Substitutions in a nanobody against a Rhizobium putative quinol monooxygenase

The starting design was a nanobody modelled against a putative quinol monooxygenase from Rhizobium, or possibly one domain of it. All structures and binding outcomes here were computed rather than measured.

Target: MVRLKIHPGKLDEFKRIAADSIRVAREKDTGTIRYDIFLNDNETEAVVYEEFANPAARLEHLANLDGNVAGMLAIVDMQAVVSF

Starting nanobody: EVQLVESGGGLVQAGGSLRLSCAASGFSISNSISYWYRQAPGKEREWVAAIMLGGSTHYADSVKGRFTISRDNSKNTVYLQMNSLKPEDTAVYYCNVLHFDSQAQFVEYWGQGTQVTVSS

Predicted starting complex, target first:
Amino acid sequence: MVRLKIHPGKLDEFKRIAADSIRVAREKDTGTIRYDIFLNDNETEAVVYEEFANPAARLEHLANLDGNVAGMLAIVDMQAVVSF
Amino acid sequence: EVQLVESGGGLVQAGGSLRLSCAASGFSISNSISYWYRQAPGKEREWVAAIMLGGSTHYADSVKGRFTISRDNSKNTVYLQMNSLKPEDTAVYYCNVLHFDSQAQFVEYWGQGTQVTVSS
Repeated sequence: MVRLKIHPGKLDEFKRIAADSIRVAREKDTGTIRYDIFLNDNETEAVVYEEFANPAARLEHLANLDGNVAGMLAIVDMQAVVSF
Repeated sequence: EVQLVESGGGLVQAGGSLRLSCAASGFSISNSISYWYRQAPGKEREWVAAIMLGGSTHYADSVKGRFTISRDNSKNTVYLQMNSLKPEDTAVYYCNVLHFDSQAQFVEYWGQGTQVTVSS
């Protein structure tokens, strides 16, 4: 689980990148068990629930996302990480 | 002890070049995603460049064609080559690293920053 604080004014860009990232994971990942993104009620923070079959599956996921990871990290602050 | 130490900043005339270094200690940079950010006085922090685990590179539009991020695993260092510098590039530059362990868990590290000042 990863907690993100969305930079002010970046909500629409966040939603676009998040939606594209979920689609990429569904189409390209082979070892991803769960990759879900939830916004809080006032849409200022998000939680990413991620679960992978093994460490190699996580690295595959990051490689498939590629520039989406860079774009996401450009518009959020990461706050917490919990892996399953 | 883990540290990221940026260096290479300074005062340079417009059109000049600088190379920033981000030297890591306490972990191997080879298993990381590395970023450069910058922050000018009174402005929000701005992402500049990224180098991914597999070595692909990504840049903000404002620096494409002028800046190059690279990683030298033998020196445990990430670089930002800045060419054709403009006064608008004046900022404190920060190195940010997501380091991945053998279980693909990660920790985020930040450097203290290095000042770049571009005079007209």

Numbering runs sequentially along each chain, with no antibody scheme. The binder's CDR2 lay against target Asp66, Gly67, Val69 and Ala70. Its CDR3 covered target Pro55, Arg58, Leu59 and Leu62 and reached Met78, Val81 and Ser83. Between the loops, binder Tyr35 and Tyr37 met target Leu73, while framework Trp47 rested on target Ala74 and Arg45 formed a salt bridge with target Asp77. Each mutant was built on the running best and compared with it.

With His58→Tyr in CDR2, predicted binding rose. Histidine had rested on target Gly67 and Ala70. Tyrosine kept those contacts, packed against Asp66, and hydrogen-bonded to Asp66 and the Gly67 backbone. Binder Met52 also gained contact with target Ala70, and binder Leu98 with target Leu73. Small helix residues leave room for a ring to lie close, which probably suited the longer, hydroxyl-tipped side chain. Tyr58 was carried forward.

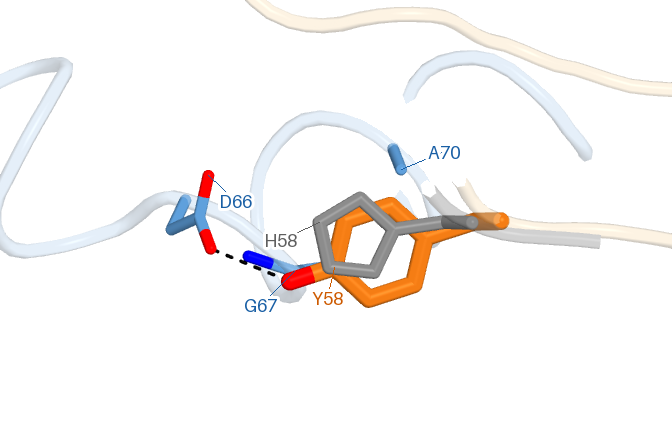
His58→Tyr beside target Asp66, Gly67 and Ala70, with the old side chain gray, the new one orange and target residues blue. The close-ups each come from a single predicted structure, whose polar contacts are dashed; some don't hold up in repeat predictions, and the text doesn't count them.

The mutant combining Tyr35→Leu in CDR1 with Gln105→Asn in CDR3 was modelled as a stronger binder. Leucine preserved the packing on target Leu73. The shorter asparagine hydrogen-bonded to target Ser83, which glutamine merely touched in the running best, although binder Phe106 lost contact with target Val2. Either substitution could explain the gain, and both were kept.

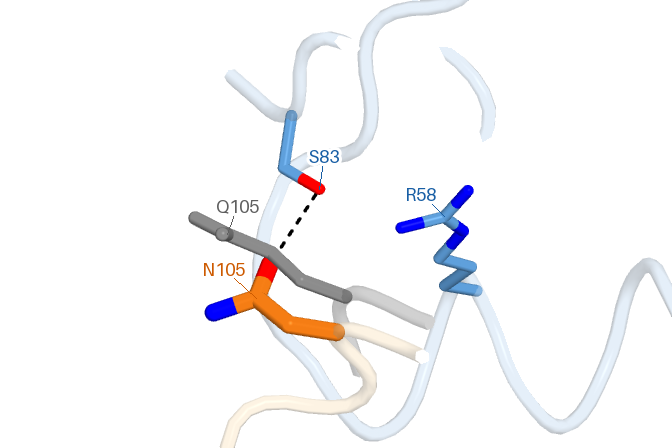
Gln105→Asn with target Arg58 and Ser83.

Ser56→Arg, Leu98→Phe and Asn105→Tyr together gave a far looser predicted binder than the running best. At binder position 56, a salt bridge replaced the hydrogen bond to target Asp66. Phe98 still packed on target Leu73 and Met78, while Tyr105 traded the hydrogen bond to target Ser83 for packing on Ser83 and Phe84. Three larger side chains may have fitted poorly despite these plausible contacts.

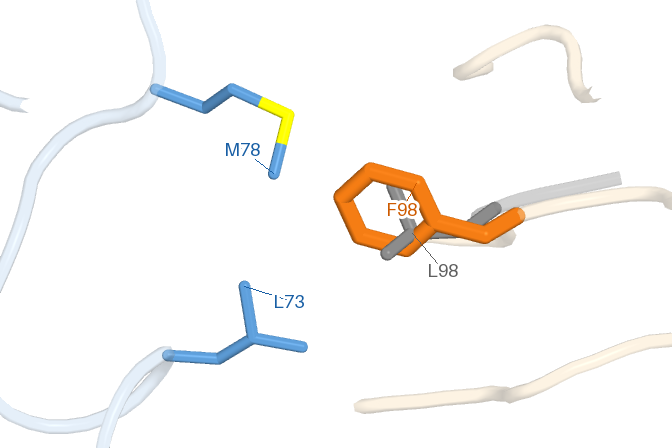
Leu98→Phe with target Leu73 and Met78.

The combination of Leu35→Phe, Ser102→Arg and Glu108→Tyr was highly detrimental to computed binding. Binder Leu35 had packed on target Leu73, while CDR3 residues Ser102 and Glu108 only grazed target Pro55 and Met78, respectively. The mutant had no reliable placement on the target, so crowding from the added bulk remained a guess.

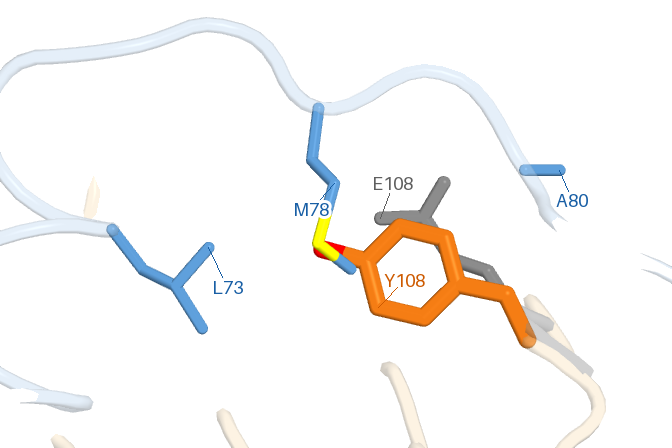
Glu108→Tyr with target Leu73, Met78 and Ala80.

The predicted effect of Leu53→Ile, Tyr58→Leu and Ser102→Val was much weaker binding. No dependable complex emerged. Binder Leu53 had only brushed target Leu59 and Leu62, and Ser102 was similarly peripheral. Position 58 was the natural suspect, since leucine cannot make tyrosine's hydrogen bonds to target Asp66 and Gly67.

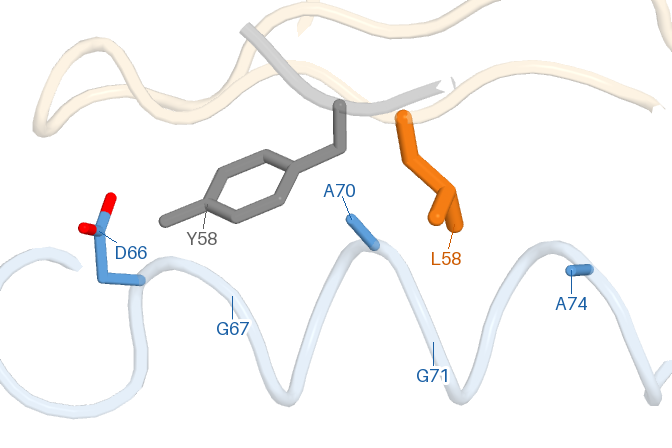
Tyr58→Leu with target Asp66, Gly67, Ala70, Gly71 and Ala74.

Carrying Ile33→Leu and Ser56→Val, the nanobody fell far short of the running best in predicted binding, and its position was uncertain. Ile33, in CDR1, had lightly touched target Val69 and Leu73. Valine removed the hydroxyl with which binder Ser56 bonded to target Asp66, a plausible cost beside a carboxylate, though reshaping position 33 may also have mattered.

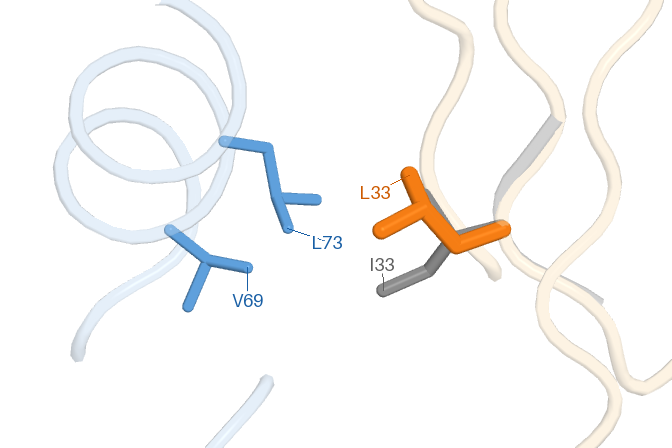
Ile33→Leu, laid onto the earlier design's pose, with target Val69 and Leu73.

Given Ser56→Asn and Tyr58→Ile, predicted binding dropped sharply, and no trustworthy pose was found. Both original CDR2 residues had hydrogen-bonded to target Asp66. Asparagine can still donate such a bond, but isoleucine offers neither a polar tip nor a flat ring, so losing tyrosine seemed the likelier cause.

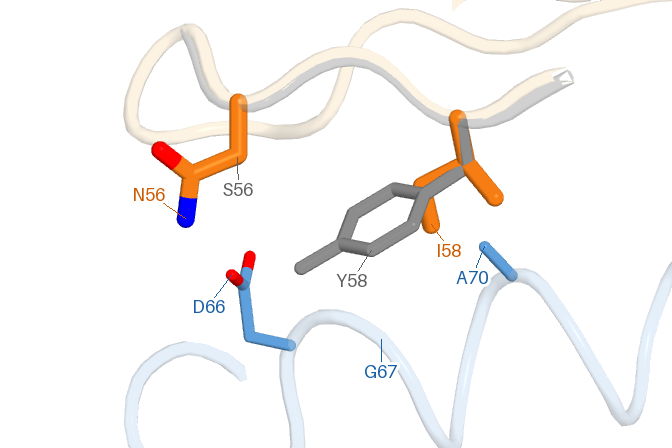
Tyr58→Ile and Ser56→Asn, laid onto the earlier design's pose, with target Asp66, Gly67 and Ala70.

The Ile33→Leu and Leu35→Ile mutant was computed to be a far weaker binder and could not be placed with confidence. This swap in CDR1 kept the hydrophobic character facing target Val69 and Leu73 but moved the side-chain branch points. Shape may therefore have mattered here, either for meeting the helix or for the nanobody's own packing.

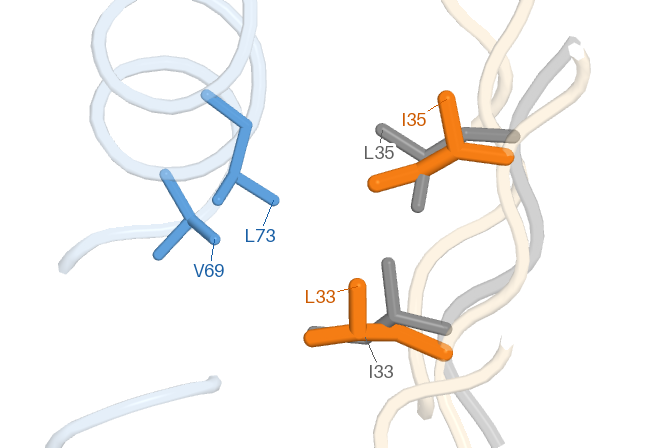
Ile33→Leu and Leu35→Ile with target Val69 and Leu73.

Leu35→Tyr with Leu98→Ile produced a much looser predicted binder. Both binder positions still packed on target Leu73, and Ile98 retained target Met78. Binder Phe106 gained target Val2 but lost Arg58. These modest shifts did not explain so large a drop, particularly as Tyr35 had been present in the starting design.

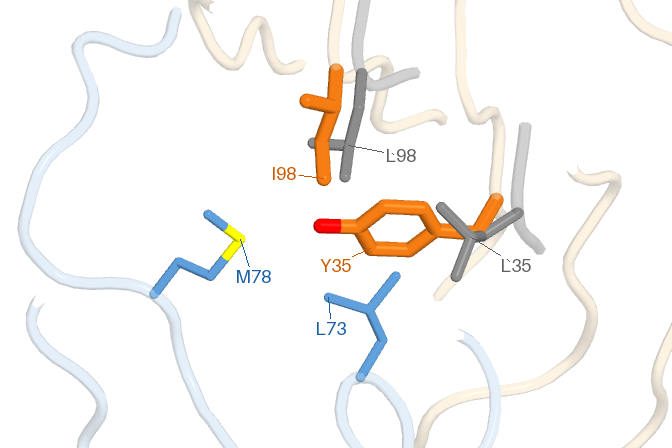
Leu98→Ile and Leu35→Tyr with target Leu73 and Met78.

For modelled binding, Ile33→Lys, Leu35→Ile and Leu98→Gly were severely detrimental, leaving no credible pose. Lysine introduced a charge at a position that had faced target Val69 and Leu73, and glycine removed the side chain that had covered Leu73 and Met78. Either could have spoiled this nonpolar contact, as could the altered branching at position 35.

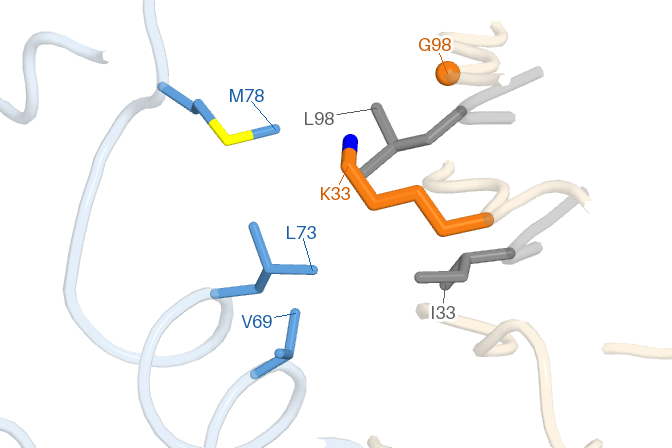
Ile33→Lys and Leu98→Gly with target Val69, Leu73 and Met78.

Ser56→Asn, Phe100→Leu and Phe106→Tyr were expected to weaken binding greatly. Binder Asn56 kept the hydrogen bond to target Asp66 and packed against it. In CDR3, Leu100 touched target Leu59 as well as Leu62, while Tyr106 kept target Arg58 and Val81 but exchanged Met78 for Leu62. The added hydroxyl may have pulled the ring from its hydrophobic seat, although no substitution could be blamed alone.

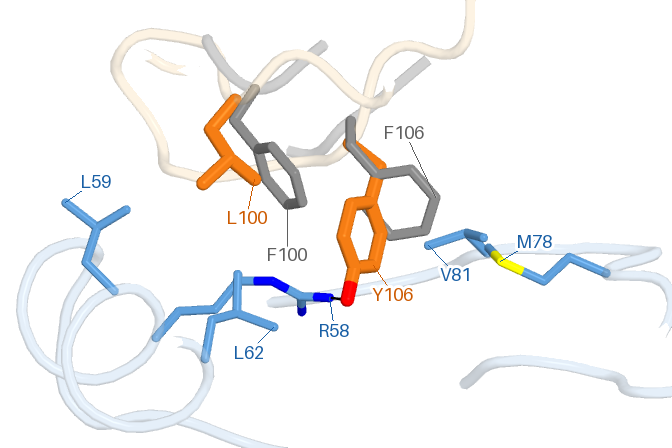
Phe106→Tyr and Phe100→Leu with target Arg58, Leu59, Leu62, Met78 and Val81.

With Phe106→Met alone, the nanobody roughly matched the running best in predicted binding. Methionine retained target Met78 and Val81 but lost Arg58. Binder Met52 also lost its packing on target Asp66, and binder Asn105 its hydrogen bond to target Ser83. A flexible nonpolar chain apparently served about as well as a ring, but the running best kept Phe106.

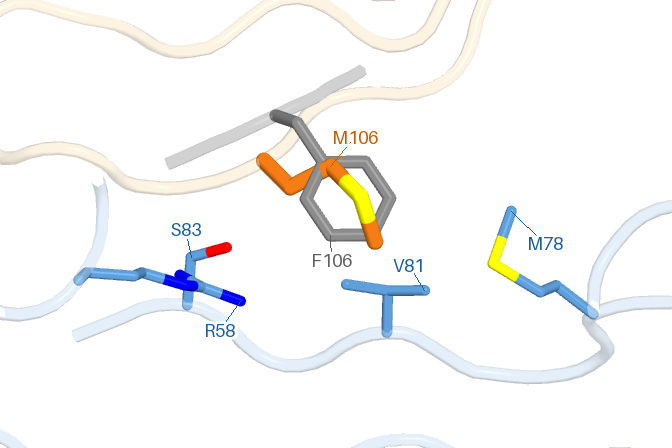
Phe106→Met with target Arg58, Met78, Val81 and Ser83.

When Tyr58→Asn was paired with Phe100→Ile, computed binding fell steeply and the pose was unresolved. Asparagine is polar but probably too short to reproduce tyrosine's coverage of target Asp66, Gly67 and Ala70. Isoleucine also replaced the ring that had rested on target Leu62, so the two losses could not be separated.

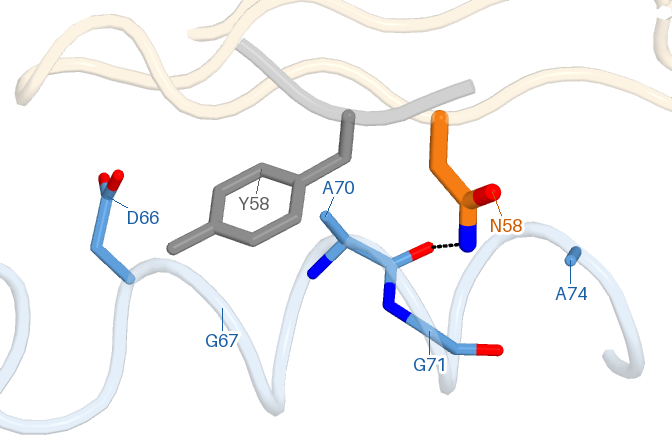
Tyr58→Asn with target Asp66, Gly67, Ala70, Gly71 and Ala74.

The mutant with Gly54→Arg, Leu98→Ile and Glu108→Gln was modelled as a stronger binder. In CDR2, Arg54 packed on target Ala63, where glycine had made no steady contact. Ile98 kept target Leu73 and Met78. Whereas Glu108 had only skimmed target Met78, Gln108 packed on it and hydrogen-bonded to its backbone, perhaps because an amide can donate a bond that a carboxylate cannot. The credit could not be divided, but Ile98 was evidently acceptable beside Leu35 in this combination. All three were carried forward.

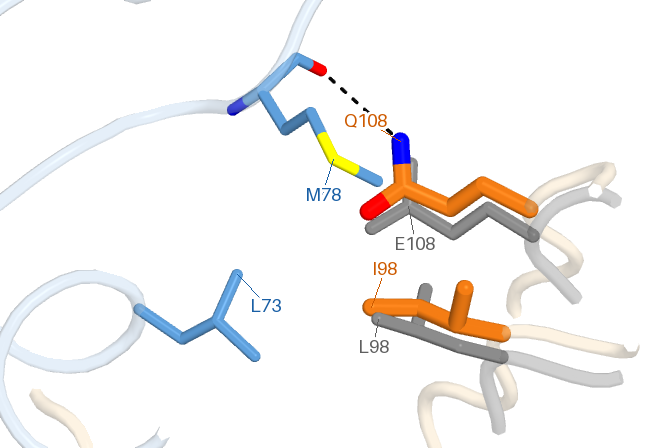
Leu98→Ile and Glu108→Gln with target Leu73 and Met78.

Phe106→Met, made on this new running best, gave about as tight a predicted binder. Phenylalanine had touched target Val2, Arg58, Met78 and Val81. Methionine held only Val2 and Met78, and binder Ala104 lost target Leu59. The packing on Met78 may have been what mattered most. The substitution was not adopted.

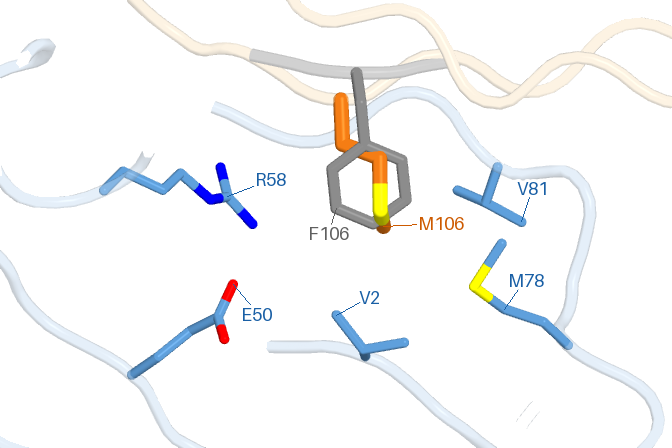
Phe106→Met with target Val2, Glu50, Arg58, Met78 and Val81.

Ser102→Glu with Phe106→Met was essentially neutral for predicted binding. Like serine, Glu102 only grazed target Pro55, suggesting that its charge had little to act on. Met106 kept target Arg58, Met78 and Val81 but lost Val2, and binder Ala104 lost target Leu59. Neither substitution was kept.

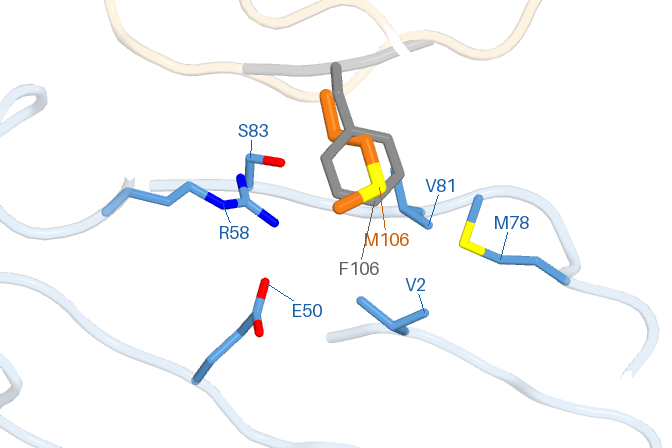
Phe106→Met with target Val2, Glu50, Arg58, Met78, Val81 and Ser83.

The overall best design carried Tyr35→Leu, Gly54→Arg, His58→Tyr, Leu98→Ile, Gln105→Asn and Glu108→Gln. It was predicted to bind far better than the starting design, with moderate confidence in the modelled interface.

Final nanobody: EVQLVESGGGLVQAGGSLRLSCAASGFSISNSISLWYRQAPGKEREWVAAIMLRGSTYYADSVKGRFTISRDNSKNTVYLQMNSLKPEDTAVYYCNVIHFDSQANFVQYWGQGTQVTVSS

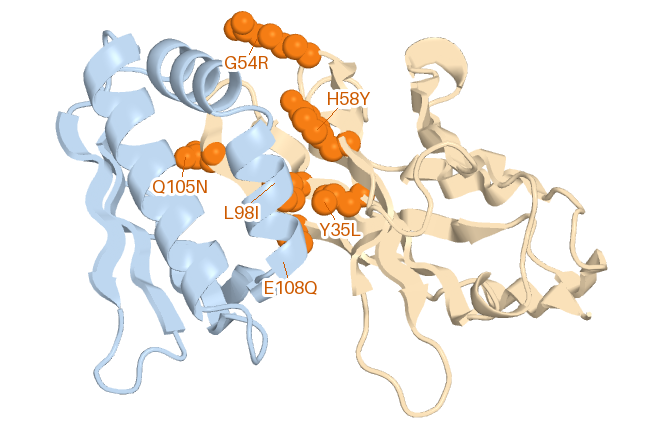
The final complex, with the target pale blue, the binder pale orange and side chains that differ from the start as orange spheres.

Against this target, the predictions favor nonpolar packing flanked by well-placed hydrogen bonds. Target Leu73 and Met78 are best covered by medium-sized aliphatic side chains, here binder Leu35 and Ile98, with Tyr37 and Gln108 bonding to the target backbone and Trp47 resting on target Ala74. Around target Asp66, Gly67 and Ala70, binder Tyr58 has the clearest support, being the only gain from a lone substitution. It is joined by a small donor at Ser56, packing from Met52, and Arg54 reaching target Ala63. In CDR3, Phe100 covers target Leu62, Ala104 sits against target Pro55, Arg58 and Leu59, and position 106 accepts phenylalanine or methionine against target Met78. The bond from binder Asn105 to target Ser83 seems dispensable, as it was absent from the final model.

The predictions argue against replacing binder Tyr58 with an aliphatic or short side chain, altering Ile33, Ser56 or Phe100, changing Leu35, or putting glycine or phenylalanine at position 98. Each of these warnings comes from mutants with several substitutions, so none is established for one position alone.